# Nanobody design against a Methyloversatilis DNA-binding response regulator

Target, a DNA-binding response regulator from Methyloversatilis (possibly one domain of it): MEKGAHRTRRPLLLVIEPDFMVRRTIALVARDLDIADVHETSGSDAAASLLATASYDGVLVCIDDRGYALIEQLRSGRTLCSARTPLAVTMSSCGVEDVQRLRDLGIDHVLLRPFKVKAVLQALQMLSRARVDNAV

Starting nanobody, numbered sequentially along the chain: EVQLAESGGGLVEPGGSLRLSCAASGRIFSLLFMGWGRQAPGKQRELVATITSDGDTKYVDSVKGRFTISRDNAKNTVYLQMNSLKPEDTAVYYCNAVLLTVSSKLIDSWGQGTQVTVSS

Predicted complex (target, then binder):
Amino acid sequence: MEKGAHRTRRPLLLVIEPDFMVRRTIALVARDLDIADVHETSGSDAAASLLATASYDGVLVCIDDRGYALIEQLRSGRTLCSARTPLAVTMSSCGVEDVQRLRDLGIDHVLLRPFKVKAVLQALQMLSRARVDNAV
Amino acid sequence: EVQLAESGGGLVEPGGSLRLSCAASGRIFSLLFMGWGRQAPGKQRELVATITSDGDTKYVDSVKGRFTISRDNAKNTVYLQMNSLKPEDTAVYYCNAVLLTVSSKLIDSWGQGTQVTVSS
Repeated sequence: MEKGAHRTRRPLLLVIEPDFMVRRTIALVARDLDIADVHETSGSDAAASLLATASYDGVLVCIDDRGYALIEQLRSGRTLCSARTPLAVTMSSCGVEDVQRLRDLGIDHVLLRPFKVKAVLQALQMLSRARVDNAV
Repeated sequence: EVQLAESGGGLVEPGGSLRLSCAASGRIFSLLFMGWGRQAPGKQRELVATITSDGDTKYVDSVKGRFTISRDNAKNTVYLQMNSLKPEDTAVYYCNAVLLTVSSKLIDSWGQGTQVTVSS
């Protein structure tokens, strides 16, 4: 697998969003503003299959569609992504239990529905930040 | 840059009442909820009451019926009315605010705490 220390291409993000129009909008923001390449999927189950065969620089997870189970898989190192891969979440509401769960999973970027464009942009920028790689 | 200012702690006899208050100030984009936690000596901090921006409240079982959380809609201020206080309520009480910054970062902020002591 190619190392990311001296990337010459745009970051590759996985966007998991059941709502087609919202998913398309997020992907268009990323592409039109030259932030990242985006692979789109509509659900956490399909995303789990992709994560078994591909690595991403960041993942946007939909909590409302079994997103916590997917994040646990990512954080446990059971995918091709690093356990420290940047993650952000979308959700319809964020309660006390969600906050504790998100903190336990190392998630500190949250998009509440309905999303504002500025918030989407800033989440994508967080997910896309290149990491200095000390290897080869 | 969120500051939480607690007040209203003190010494009270069993069965007595106290009212805690907390004001949140600073750069707040979206306030998700506020609440109160407490930490008794030798124990972990526990969240005991929360109130959302819509006014929905939640309590742990040990304080239900005795504590009431409320907020001032004109301010980012939350109150905890504590009635029928018991020695086991003795703790440092911390104000909590959970918010989103303009960059969608989740901030879970806590105050410095105010001592509540219920004499036995």

All structures and outcomes described here are model predictions, and none has been measured.

Variant 1. S30D+S103G increases predicted affinity and becomes the working design. Position 30, in CDR1, has no stable target contact as either residue. In CDR3, S103 makes a backbone hydrogen bond to target Q122, whereas G103 only grazes target A119. Binder S104 gains packing on A119, while binder K105 and L106 lose packing on target D108 and V110, respectively. Glycine may let the loop settle differently, but the two changes are not tested separately.

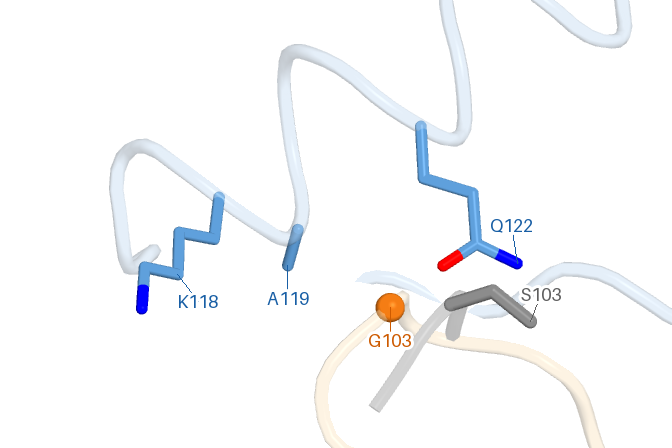
S103G beside target K118, A119 and Q122, with the old side chain in gray, the new one in orange and target residues in blue. Only one of the repeated predictions is pictured each time, with dashes for its possible hydrogen bonds; the text counts only contacts that most of the models share.

Variant 2. G103S+S104R scores below the working design. Before the changes, binder G103 lightly touches target A119, and S104 packs on it while pairing backbone to backbone with the strand residue V110 of the target. The variant cannot be placed with confidence. Arginine may be too bulky so close to the target, though the return to serine at 103 could also contribute.

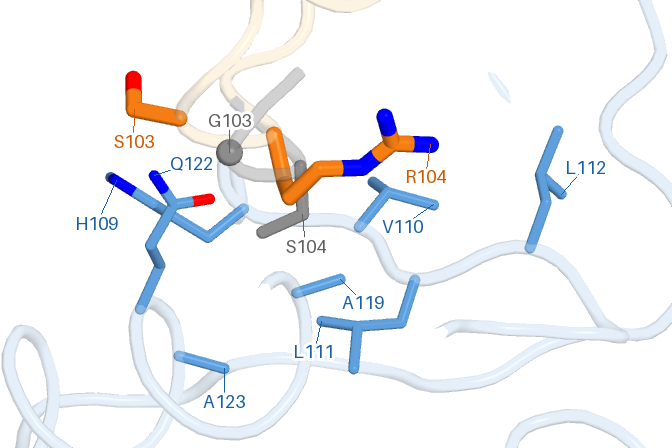
S104R and G103S near target H109, V110, L111, L112, A119, Q122 and A123.

Variant 3. With K58D, predicted affinity decreases sharply. K58, in CDR2, forms a salt bridge with target E97, and the aspartate variant has no reliable pose. The likely cause is the charge reversal, which replaces an attractive pair with two acidic groups.

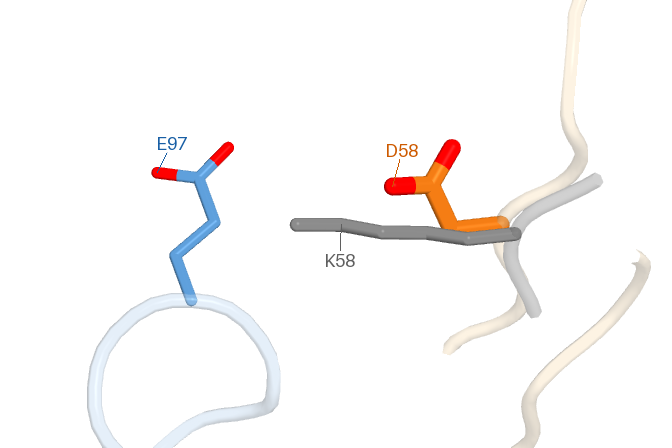
K58D and target E97.

Variant 4. K105H is inferior by the score. In CDR3, K105 packs against H109 on the target's strand, and with histidine the binding pose is uncertain. A shorter, stiffer and mostly uncharged side chain may lie less comfortably there than lysine's flexible chain.

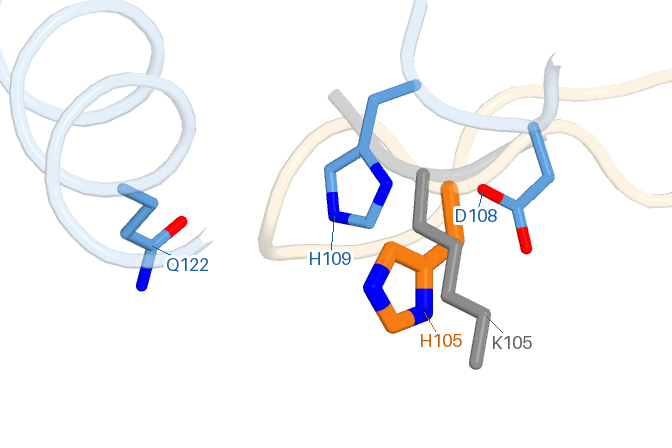
K105H with target D108, H109 and Q122.

Variant 5. Predicted affinity decreases with L100Y. This CDR3 leucine rests on target V110 and L112, a hydrophobic patch on the strand. No dependable pose emerges for the tyrosine, whose larger ring and polar hydroxyl probably suit the patch less well than a branched aliphatic side chain.

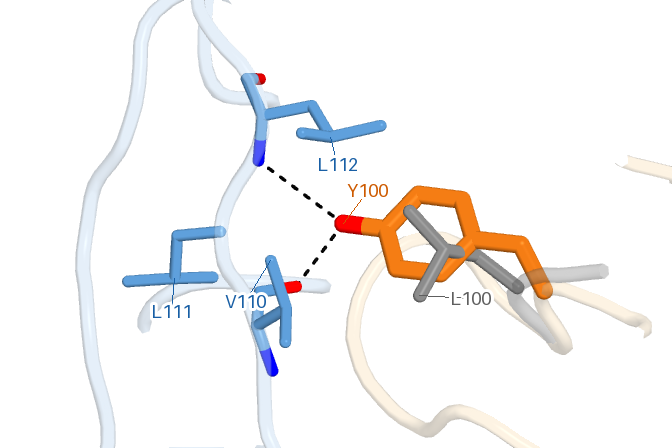
L100Y next to target V110, L111 and L112.

Variant 6. L106T+I107V scores far below the working design. Binder L106, in CDR3, packs on target V99, R103 and D108 and forms a backbone-to-backbone hydrogen bond with that aspartate. Binder I107 only brushes target R103. The model cannot position the variant confidently. Trading a well-packed leucine for a short, polar threonine is the more plausible cause, but neither change is isolated.

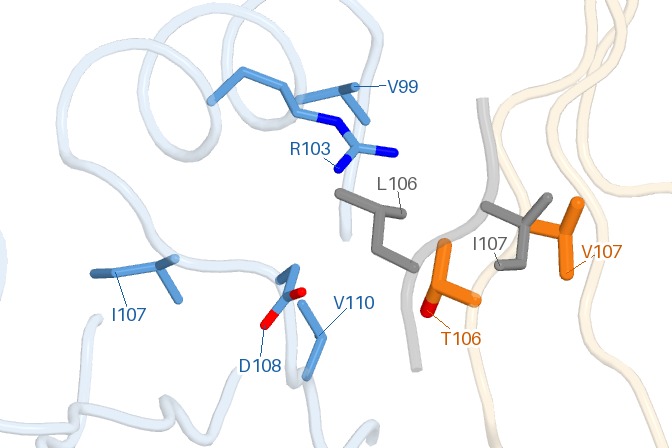
L106T and I107V, with the variant laid onto the earlier design's pose, near target V99, R103, I107, D108 and V110.

Variant 7. L32M+K105Y brings a large decrease in predicted affinity. L32, in CDR1, packs on C94 in a target loop, and binder K105 lies against target H109. Where the new side chains would sit is unresolved. Methionine keeps position 32 hydrophobic, while tyrosine, like histidine earlier, replaces the flexible, charged chain at 105 with a ring. That parallel casts suspicion on K105Y without clearing L32M.

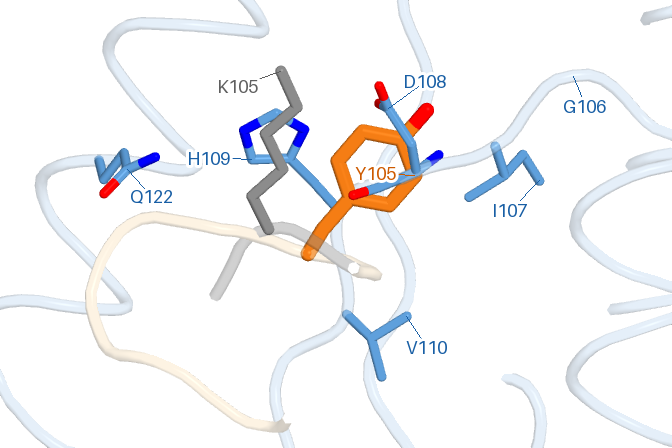
K105Y, with the variant laid onto the earlier design's pose, near target D108, H109, V110 and Q122.

Variant 8. G103D is inferior to the working design by the score. Binder G103 makes only slight contact with A119 on a target helix, and the aspartate variant lacks a trustworthy pose. So small a contact explains little. The loop may depend on glycine's backbone freedom, or may not tolerate an acidic side chain here.

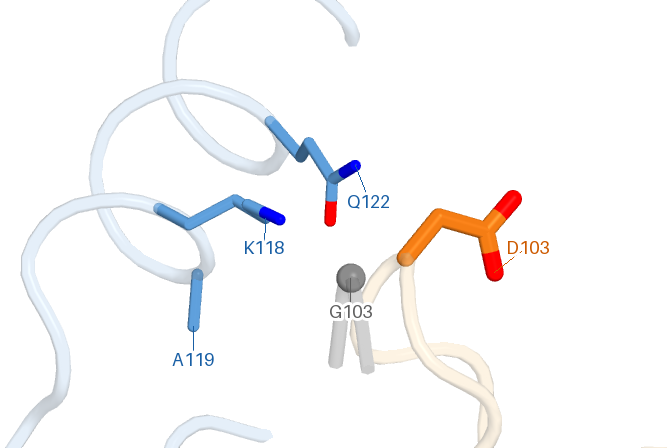
G103D near target K118, A119 and Q122.

Variant 9. L32I+V98A scores above the working design and replaces it. Both positions keep their partners: I32 packs on target C94, and A98, in CDR3, packs on target V99. Further along CDR3, the backbones of S104 and K105 gain hydrogen bonds to target Q122, and L106 regains its packing on target V110. The reshaped hydrophobic side chains may let the loop seat more closely, although the gain cannot be assigned to either one.

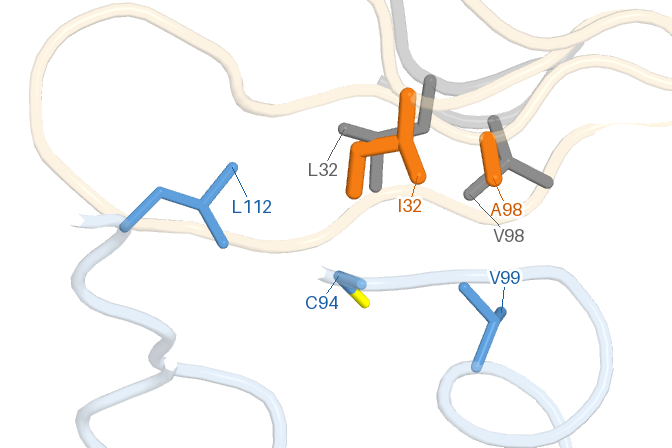
L32I and V98A with target C94, V99 and L112.

Variant 10. Predicted affinity decreases steeply with F33H+V102Q. F33, in CDR1, covers target G95, V96 and V99 at the start of a helix, and V102, in CDR3, hydrogen-bonds to target Q122 through its backbone. The variant's placement is doubtful. Histidine is smaller and more polar than phenylalanine and is probably a poor match for the valines. Glutamine could in principle keep a backbone bond, but its effect is not separated out.

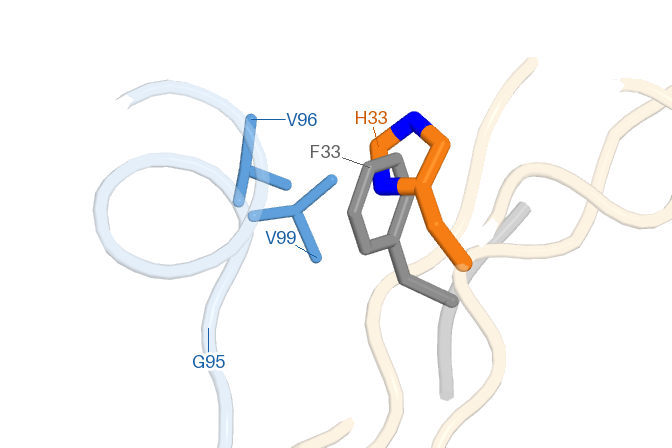
F33H beside target G95, V96 and V99.

Variant 11. S104G is superior by the score and is carried forward. Binder S104 packs on target A119, hydrogen-bonds to the A119 backbone and to Q122, and pairs with the backbone of V110. Glycine keeps only the V110 pairing. Binder K105 also loses its bond to Q122, and binder D108 its packing on target R103. In exchange, binder L100 gains packing on target V110, and L106 on target L102. Removing the side chain may bring CDR3 closer to the hydrophobic surface, which appears to be worth more than the lost polar contacts.

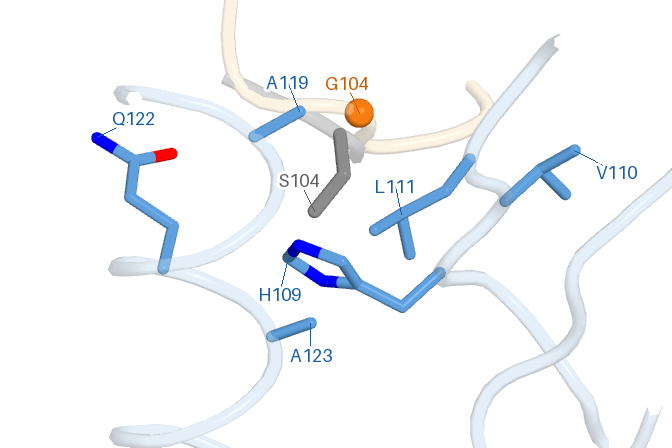
S104G among target H109, V110, L111, A119, Q122 and A123.

Variant 12. G104Q decreases predicted affinity. Glutamine preserves the backbone bond to target V110 and adds packing on target L111 and A119, while binder D108 again touches target R103. These added contacts do not account for the decrease. Since glycine also scores above serine, a reasonable inference is that a side chain here costs more in crowding or loop strain than it returns.

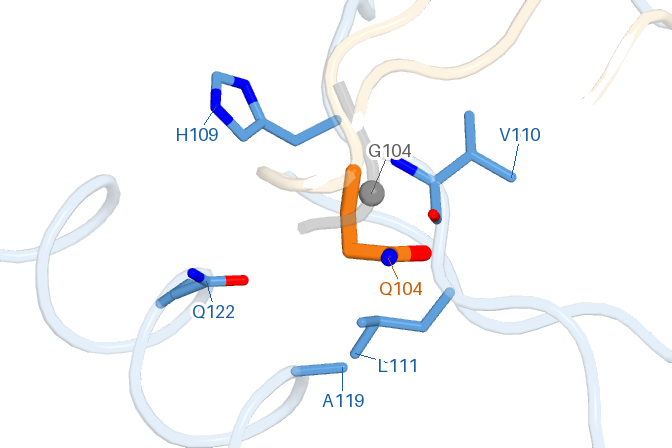
G104Q with target H109, V110, L111, A119 and Q122.

Variant 13. A98Y+K105E is far inferior by the score. Binder A98 packs on target V99, and in the working design K105 now packs on and forms a salt bridge with target D108. No convincing pose is found for the variant. Tyrosine may overfill a space that accepts alanine or valine, and glutamate would face a like charge. Either could explain the loss.

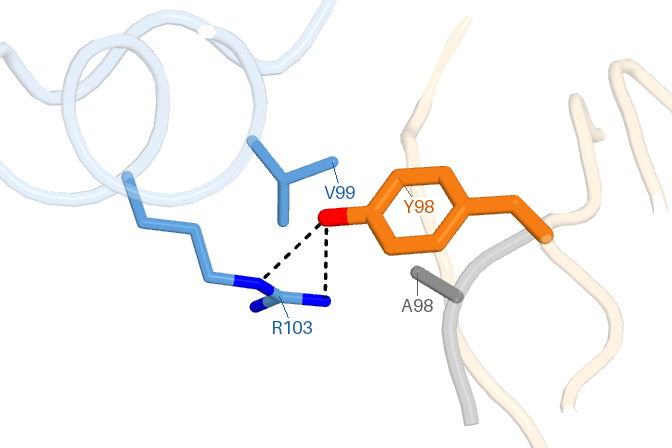
A98Y near target V99 and R103.

Variant 14. With F33Y+L99F, predicted affinity increases, and this becomes the working design. Y33 packs on target V96 and V99, just as F33 does, so the aromatic cover remains. Binder position 99, in CDR3, has no lasting target contact as leucine or phenylalanine, and binder K105 loses its packing on target D108. The contacts do not explain the improvement, which could come from either change, perhaps through the shape of the binder's own loops.

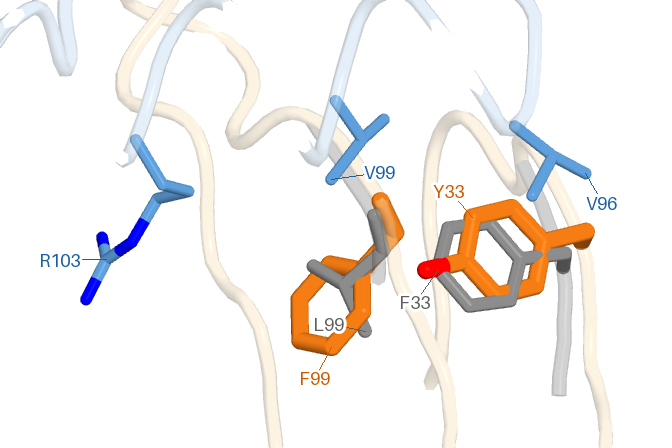
F33Y and L99F with target V96, V99 and R103.

Variant 15. Y33V+G103T scores far below the working design. Binder V33 still touches target V96 but loses V99, and neighboring I32 loses target G95 and V99. T103 packs on target Q122, where glycine only skims H109, A119 and Q122. New packing of binder F29 on target K116, L106 on target V110 and D108 on target V99 does not compensate. Thinner coverage of the helix by CDR1 is a likely cause, though giving up glycine at 103 may add to it.

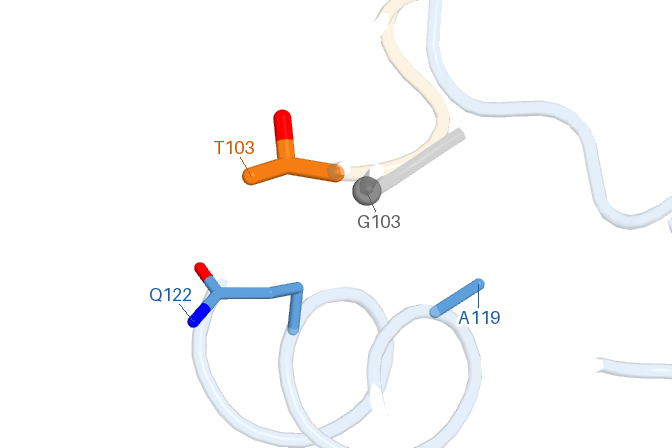
G103T beside target A119 and Q122.

The best design overall is variant 14, which carries S30D+L32I+F33Y+V98A+L99F+S103G+S104G. It scores far above the starting nanobody, and its interface is predicted with confidence.

Final sequence: EVQLAESGGGLVEPGGSLRLSCAASGRIFDLIYMGWGRQAPGKQRELVATITSDGDTKYVDSVKGRFTISRDNAKNTVYLQMNSLKPEDTAVYYCNAAFLTVGGKLIDSWGQGTQVTVSS

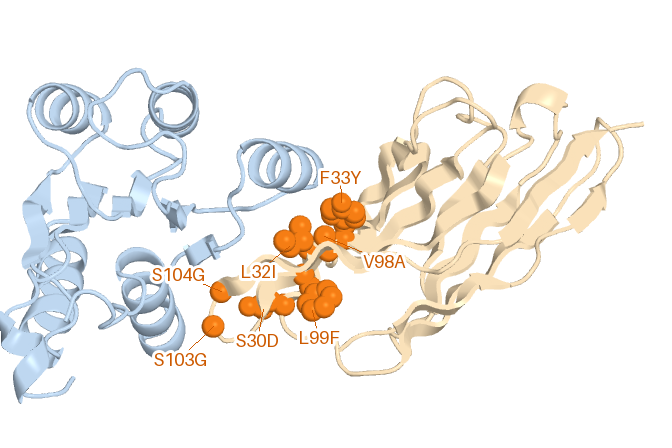
The whole final complex, with the target in pale blue, the binder in pale orange and the side chains that differ from the start as orange spheres.

Against this target, the predictions favor hydrophobic coverage of the helix carrying V96 and V99, together with CDR3 backbone pairing along the nearby strand. On the helix side, binder I32 covers target C94, G95 and V99, Y33 covers V96 and V99, T50 touches V96, and A98 meets V99. The higher-scoring designs have a branched aliphatic residue at binder position 32, phenylalanine or tyrosine at 33 and a small residue at 98, although these positions were only changed in pairs.

Along the strand, the predictions favor leucine at binder position 100, against target V110 and L112. They also favor keeping binder L106, which packs on target V99, L102, R103 and D108. Backbone hydrogen bonds from binder G104 to target V110 and from binder L106 to target D108 hold the loop in register, and binder D108 rests on target R103. Glycine is the preferred residue at binder positions 103 and 104. Lysines at binder positions 58 and 105 are worth keeping, since they form salt bridges with target E97 and D108 in earlier models, even though neither is among the final design's steady contacts.

The predictions argue most directly against an acid at binder position 58 or 103, tyrosine at 100, histidine at 105 and a side chain at 104. With less certainty, because the changes come in pairs, they also disfavor histidine or valine at 33, bulk at 98, tyrosine or glutamate at 105 and a short polar residue at 106.